User: Which surface does this nanobody cover on its target, a type II toxin-antitoxin system RelE/ParE family toxin from Planctomycetia?

Target: MKYEVVLSLEAVEDVLRITITSQAKAEVVKAAKQIQEALCDDPAGAGEHLSEGLYFIDREPLRGFYTIDKDEMTVEIVQVKLV

Starting nanobody: DVQLVESGGGLVQAGGSLRVSCAASGRTDDLYVMGWFRQAPGKEREFVAAIRVIGGTTYYADSVKGRFTISRDSAKNTVYLQMNSLKPEDTAVYYCAASELSFKGGVDNPYVYLYWGQGTQVTVSS

Predicted structure:
């Protein structure tokens, strides 16, 4: 049984902003995809706990911040930054 | 890499129907959203329709809702746009687009799509 991983609108805009300004656009999109894939099976174990309900995970050059809804079996990536 | 190739464009009379296709090749297992945009001469590219790979949810621009249908075949490598009740204002180059991001909002924003086809011309005569 796997979690559905989705990006919030803010996270989509973050990835868009980073991609537009990057000279390695394919690498940015690849990292975003790697984050999505890493969170499907065990999102609590795959990343690091940051604060109540909030986690982060790194796939260079990106850090994704996410929440886990165990009742809906969803992970929402709520923000993305460069690391 | 992913390559997108559109086909099926042509000349059709107003009120007629046409189906355009978008064949994806390469690393297509990575795609989460596919869609159609169009660009008429002298105008900005505008959203037409999109479909999520998982779940099959469809999205349409208001200007085509009820007339156009986006679908994906069982092989999941080809997306279709069935265009019915065509009007002269539907005349445009139709572009296929795809993304590796799993998003539900913003499907009408061309900047979230990484892969684009070269387009197929649809011309609707009065």
């Amino acid at each position: 049984m796997k979690y559905e991983v989705v990006l919030s609108l803010e996270a989509v805009e973050d990835v868009l902003r980073i991609t537009i300004t990057s000279q390695a656009k394919a690498e940015v999109v690849k990292a975003a995809k790697q984050i999505q894939e890493a969170l499907c099976d065990d999102p609590a174990g795959a990343g690091e706990h940051l604060s109540e309900g909030l986690y982060f995970i790194d796939r260079e050059p990106l850090r994704g911040f996410y929440t886990i809804d165990k009742d809906e079996m969803t992970v929402e990536i709520v923000q993305v930054k460069l690391v | 890499d992913v390559q997108l190739v559109e086909s099926g464009g042509g000349l059709v009379q107003a009120g007629g129907s046409l189906r355009v296709s978008c064949a994806a090749s390469g690393r297509t297992d990575d795609l989460y959203v596919m869609g159609w945009f169009r660009q008429a001469p002298g105008k900005e590219r505008e959203f037409v329709a999109a479909i999520r790979v998982i779940g099959g949810t469809t999205y349409y621009a208001d200007s085509v809702k009820g007339r156009f249908t986006i679908s994906r075949d069982s092989a999941k490598n080809t997306v279709y746009l069935q265009m019915n009740s065509l009007k002269p204002e539907d005349t445009a180059v139709y572009y296929c687009a795809a993304s590796e991001l799993s998003f539900k909002g913003g499907v009408d924003n061309p900047y979230v799509y990484l892969y684009w086809g070269q387009g197929t011309q649809v011309t609707v005569s009065s």

Reply: It covers a strand near the target's N-terminus, including Val5, Val6 and Leu7, and a greasy helical patch around Val12 and Val15, extending to Val29, Lys33 and Gln36. The binder's CDR3 loop makes most of the contacts. All structures and binding effects here are computed, with no experimental measurement behind them.

Numbering is sequential along each chain, with no antibody scheme, and residues from 100 upward are always the binder's. Each variant is compared with the parent sequence, the best design up to that point.

User: Binder Leu101 rests against target Val15. What does p.Leu101Gly do?

Reply: The modelled interaction gets weaker, and the variant has no reliable docked position. Glycine removes a hydrophobic side chain and loosens the backbone, either of which could unsettle the loop.

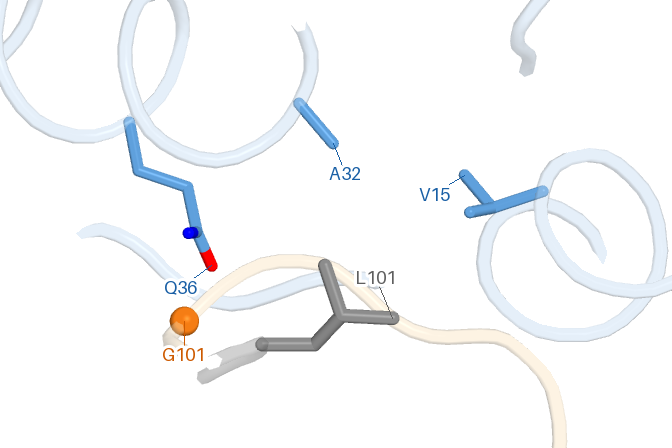
The p.Leu101Gly variant is laid onto the parent's pose near Val15, Ala32 and Gln36, with the old side chain gray, the new residue orange and target residues blue. Dashes in these pictures mark polar contacts in a single prediction; the text counts only contacts that most of the models share.

User: What about p.Leu101Ser, p.Asn109Val and p.Val112Phe together? Leu101 meets target Val15, Val112 meets target Val12, and Asn109 has no steady contact.

Reply: The combination is inferior by the score, and its placement is uncertain. A polar serine may suit the greasy patch poorly, or phenylalanine may crowd it, but the three effects cannot be separated.

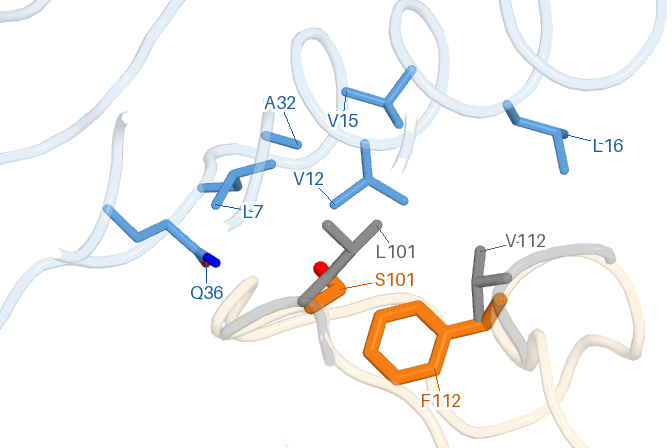
Here p.Leu101Ser and p.Val112Phe are overlaid on the parent's pose beside Val12, Val15 and Leu16.

User: Lys104 lies along target Val6. How does p.Lys104Arg fare?

Reply: Predicted binding is essentially unchanged, so the parent sequence stays. Arginine keeps a long, positively charged side chain, which may explain the tie, though its contacts cannot be assigned with confidence.

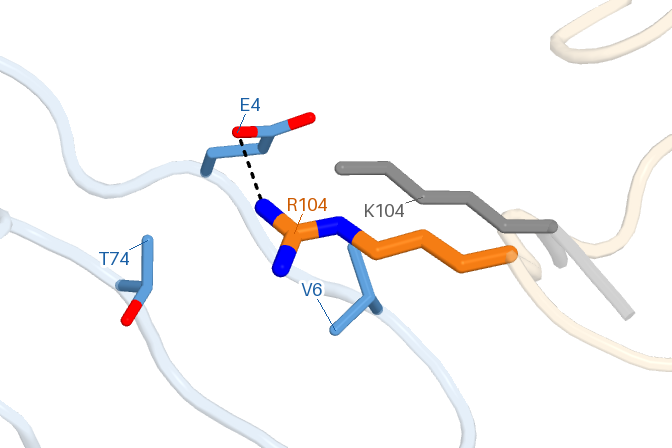
This view shows p.Lys104Arg with target Glu4, Val6 and Thr74.

User: And p.Val112Ile, where the valine touches target Val12?

Reply: It is about level by the score and is not kept. Isoleucine reaches target Leu16 as well as Val12, and Lys104 gains a backbone hydrogen bond with target Leu7, but Leu101 leaves Val15. The gains and the loss may cancel.

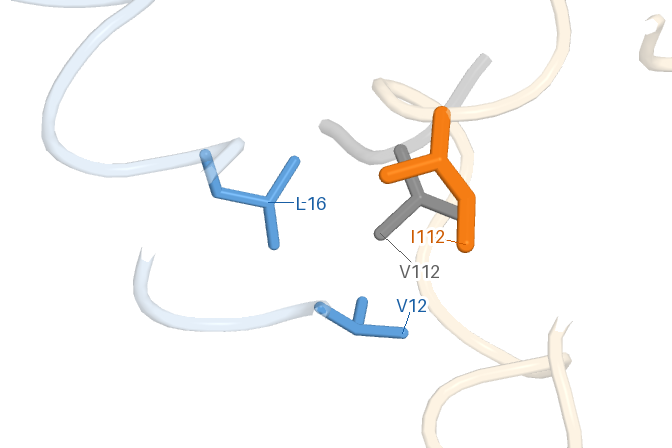
The p.Val112Ile substitution appears beside target Val12 and Leu16.

User: Suppose p.Lys104His, p.Tyr111Ile and p.Val112Thr come together. The old residues touch target Val6, Leu16 (only faintly) and Val12, respectively.

Reply: That is predicted to diminish binding, and no dependable arrangement emerges. Histidine gives up most of the positive charge and threonine puts a hydroxyl by a hydrophobic surface, but no single substitution can be blamed.

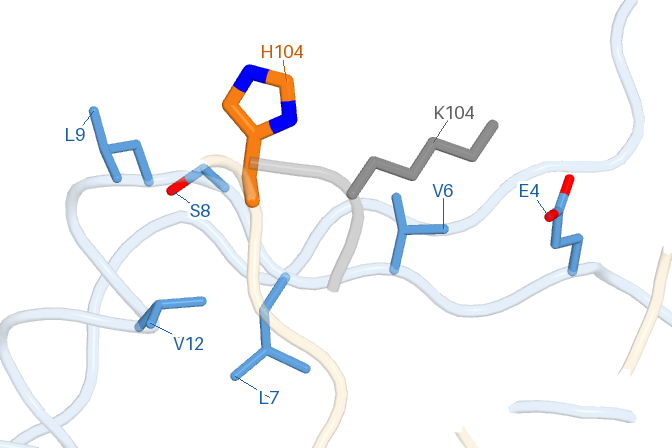
The p.Lys104His substitution is superimposed on the parent's pose near Glu4, Val6 and Leu7.

User: Glu100 leans on target Val29 and Lys33, and its backbone hydrogen-bonds to Gln36. What happens with p.Glu100Lys?

Reply: The modelled interaction gets weaker, leaving the binder's position unresolved. Swapping a negative charge for a positive one beside target Lys33 probably introduces repulsion.

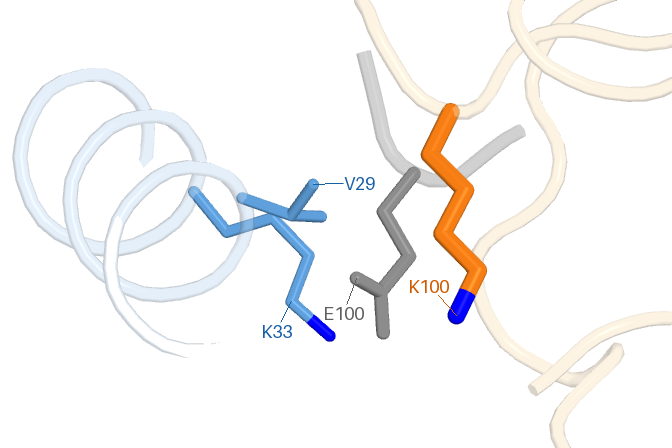
Target Val29 and Lys33 are drawn with p.Glu100Lys.

User: Phe103 sits against target Val12. What about p.Phe103Ile?

Reply: This is predicted to boost binding, and it becomes the parent sequence. Ile103 still meets Val12, while Leu101 loses target Val15 and Val112 loses Val12. These contacts do not explain the gain, although a compact, branched side chain might fit more easily than a ring.

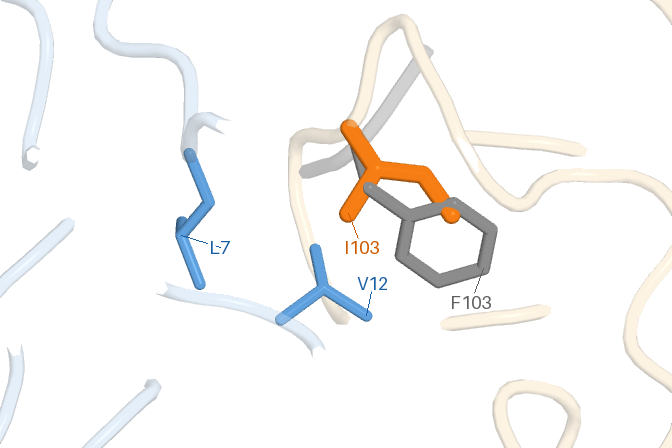
This close-up places p.Phe103Ile near target Leu7 and Val12.

User: Ser102 hydrogen-bonds to the backbone of target Val5, while its own backbone bonds to Leu7 and Gln36. What does p.Ser102Asn do?

Reply: The modelled interaction gets much stronger, and the substitution is carried forward. Asn102 keeps those bonds, adds one to target Glu4 and nestles against Val6. Elsewhere, Leu101 picks up target Ala32 and Lys33, and Tyr111 picks up Thr19. The amide reaches farther than serine's hydroxyl and can donate two hydrogen bonds, which probably fastens the loop to the strand's edge.

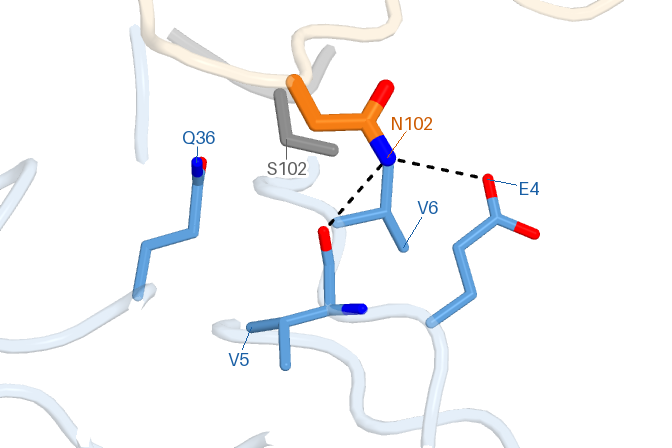
The p.Ser102Asn substitution is shown with target Glu4, Val5, Val6 and Gln36.

User: Leu101 now contacts target Ala32 and Lys33, Gly105 grazes Leu9 and Val12, and Val112 touches Leu16. How do p.Leu101Phe, p.Gly105Ser and p.Val112Ile fare together?

Reply: They are superior by the score, and all three enter the parent sequence. The binder shifts, setting Phe101 against target Val12, Val15 and Leu16, and Ile112 against Val12, while Ser105 only brushes Leu9. Ile103 gains target Ser8 and Leu9, and Tyr111 also reaches Leu9. Glu100 loses its contact and salt bridge with target Lys33, but binder Asp30 escapes the like charge of target Glu37.

Better coverage of the hydrophobic helix is a plausible reason. The credit belongs to the set, since only p.Val112Ile appears alone, with a neutral result in an earlier background.

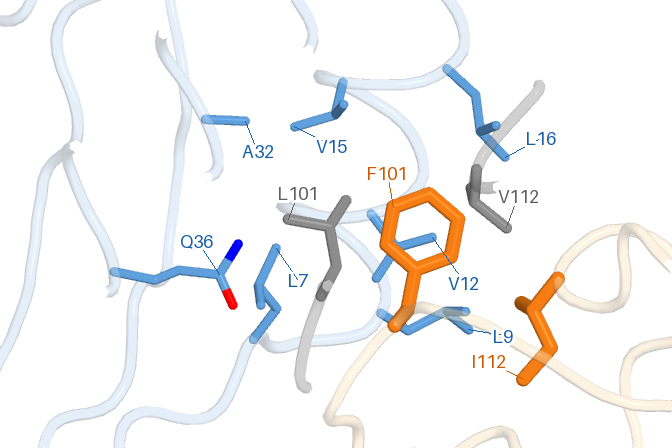
Both p.Leu101Phe and p.Val112Ile are seen with target Val12, Val15 and Leu16.

User: Consider p.Asn102Arg, p.Lys104His and p.Gly106Ser. Asn102 bonds to target Glu4, Val5 and Leu7 and touches Val6. Lys104 also touches Val6 and now forms a salt bridge with Glu4, while Gly106 skims Leu9.

Reply: The variant is far inferior by the score, with no trustworthy model of the complex. Disturbing two partners of Glu4 at once could be responsible, though the serine may contribute too.

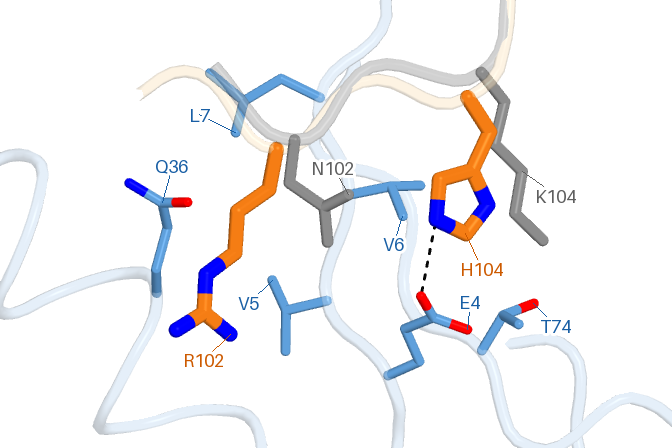
Here p.Asn102Arg and p.Lys104His appear near target Glu4, Val5, Val6 and Leu7.

User: What if p.Lys104Ser alone replaces that lysine, with its Glu4 salt bridge and Val6 contact?

Reply: It is predicted to diminish binding. Ser104 keeps Val6 and hydrogen-bonds to target Glu76 and the Leu7 backbone, but the salt bridge disappears. Asn102 also loses Val6, and Ile103 loses target Ser8. The new bonds apparently do not make up for the lost charge pair and packing.

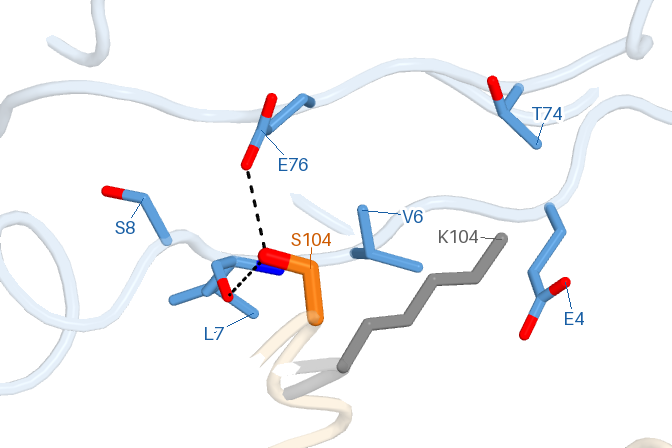
Target Glu4, Val6, Leu7 and Glu76 accompany p.Lys104Ser.

User: Phe101 covers target Val12, Val15 and Leu16. What about p.Phe101Val?

Reply: The modelled interaction gets much weaker. Valine makes only glancing contact with Val12, and Ile103 loses that residue. Being hydrophobic seems insufficient here, since the side chain also needs the size to span the patch.

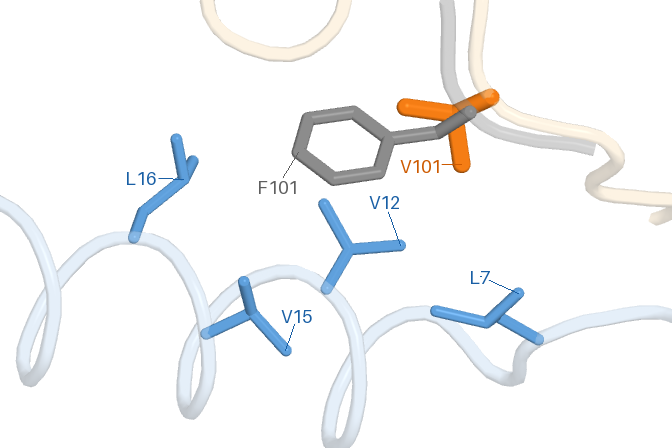
This view shows p.Phe101Val with target Leu7, Val12, Val15 and Leu16.

User: How does p.Asn102Phe fare, given asparagine's bonds to target Glu4, Val5 and Leu7 and its contact with Val6?

Reply: A large drop in binding is predicted, and the binder cannot be placed reliably. The ring offers no side-chain hydrogen bonds and may be too bulky to lie against the strand.

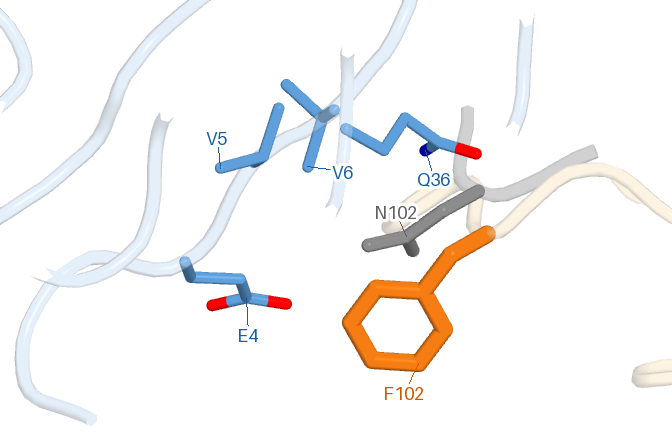
The p.Asn102Phe substitution is drawn beside target Glu4, Val5, Val6 and Gln36.

User: Ser105 only brushes target Leu9. What does p.Ser105Asp do?

Reply: It is inferior by the score. Asp105 is just as peripheral to Leu9, while Ile103 loses target Ser8. The contacts explain little, though added negative charge may be unwelcome near an acidic target surface.

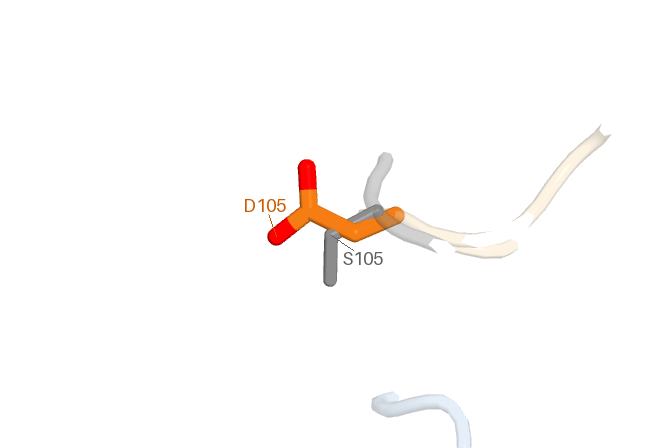
The p.Ser105Asp substitution is shown with no target residue close enough to draw.

User: And p.Asn102Tyr, replacing the same links to target Glu4, Val5, Val6 and Leu7?

Reply: Here the modelled interaction gets far weaker, without a convincing bound arrangement. Tyrosine can hydrogen-bond, but its hydroxyl sits beyond a large ring, probably too far out to stand in for the amide.

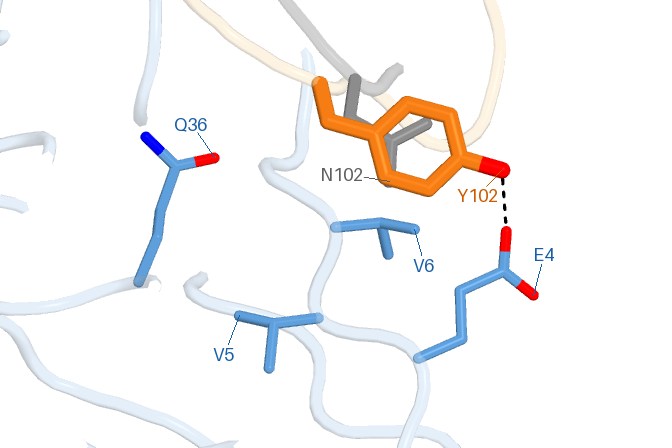
Target Glu4, Val5, Val6 and Gln36 are shown with p.Asn102Tyr.

User: Gly106 lies at the fringe of target Leu9. What happens with p.Gly106Arg?

Reply: It is predicted to diminish binding sharply. Arginine does settle against Leu9, but Tyr111 trades that residue for target Leu16 and loses its hydrogen bond to Glu13, while Ile103 loses Val12. The long side chain may displace its neighbors, or the loop may need glycine's flexibility.

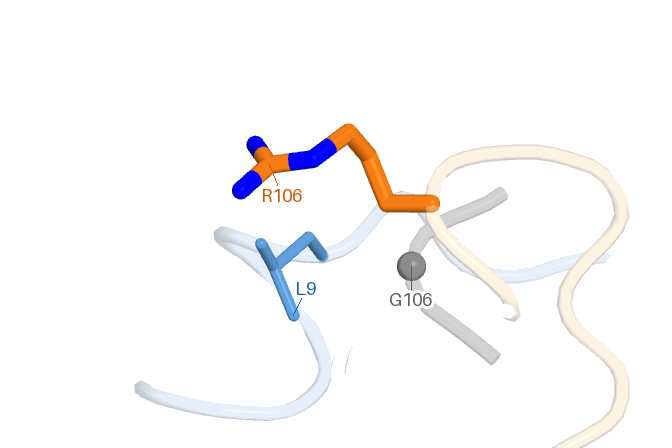
This close-up shows p.Gly106Arg beside target Leu9.

User: What about p.Asn102Lys, p.Ile103Val and p.Tyr111Ser? Asn102 engages target Glu4 through Leu7, Ile103 touches Ser8, Leu9 and Val12, and Tyr111 lies against Leu9 and Glu13, hydrogen-bonding to the latter.

Reply: By the score, the trio is far inferior. Lys102 keeps only Val6 and the backbone bond with Leu7, Val103 keeps only Val12, and Ser111 touches Glu13 without the hydrogen bond. Binder Arg52 loses its salt bridge with target Glu4. Phe101 exchanges Val12 for target Leu7 and Ala32, and Glu100 gains a backbone bond to target Lys33. The combined losses on strand and helix probably outweigh those additions, with no one substitution singled out.

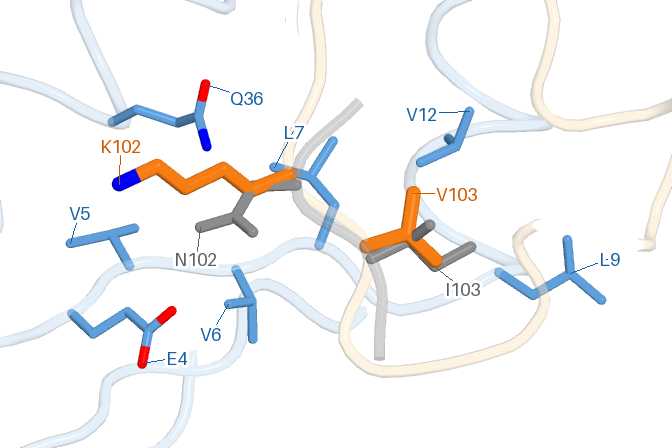
Both p.Asn102Lys and p.Ile103Val appear with target Glu4, Val5, Val6, Leu9 and Val12.

User: Ile112 rests on target Val12. How does p.Ile112Tyr fare?

Reply: The modelled interaction gets much weaker, and where the binder sits becomes unclear. A large ring with a polar tip probably fits poorly in a spot that accommodates valine or isoleucine.

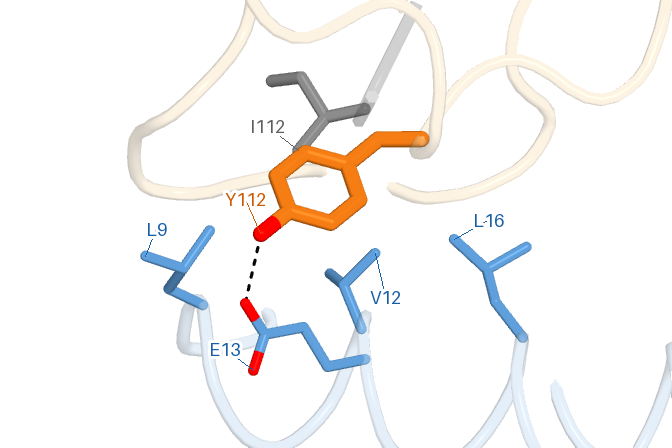
The p.Ile112Tyr substitution is seen near target Leu9, Val12, Glu13 and Leu16.

User: Which design is best overall?

Reply: It is the one carrying p.Leu101Phe, p.Ser102Asn, p.Phe103Ile, p.Gly105Ser and p.Val112Ile. It is far superior to the start by the score and has a confidently predicted interface, although whether it really binds is unknown.

Final nanobody: DVQLVESGGGLVQAGGSLRVSCAASGRTDDLYVMGWFRQAPGKEREFVAAIRVIGGTTYYADSVKGRFTISRDSAKNTVYLQMNSLKPEDTAVYYCAASEFNIKSGVDNPYIYLYWGQGTQVTVSS

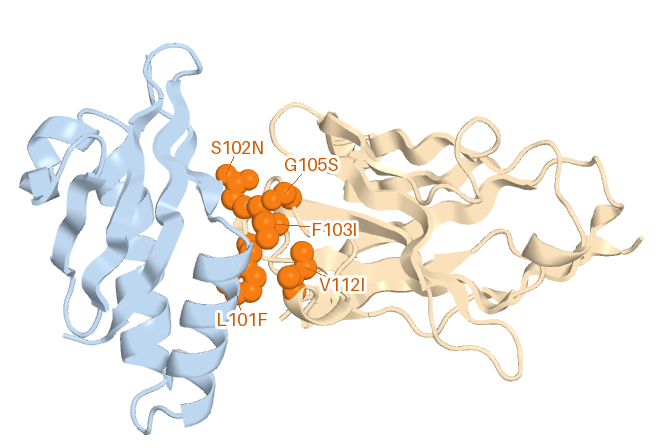
The whole final complex has the target in pale blue, the binder in pale orange and the side chains that differ from the start as orange spheres.

User: So what does this target want from a binder?

Reply: Along the target strand, the predictions favor a compact hydrogen-bonding residue at binder position 102, where asparagine links Glu4 to the backbone of Val5 and Leu7. They also favor a long, positive side chain at 104. Lys104 and binder Arg52 both pair with target Glu4, which binder Ile54 also touches, while binder Asp30 pairs with target Lys33.

On the helix, they favor a large hydrophobic residue at 101, with phenylalanine spanning target Val12, Val15 and Leu16. Branched aliphatic residues suit 103 and 112, both against Val12. Tyr111 covers target Leu9 and bonds to Glu13, though its contribution is never isolated.

The predictions argue against small residues at 101, aromatic rings at 102, serine at 104 and tyrosine at 112. They also disfavor lysine at 100 near target Lys33, aspartate at 105 and arginine in place of Gly106.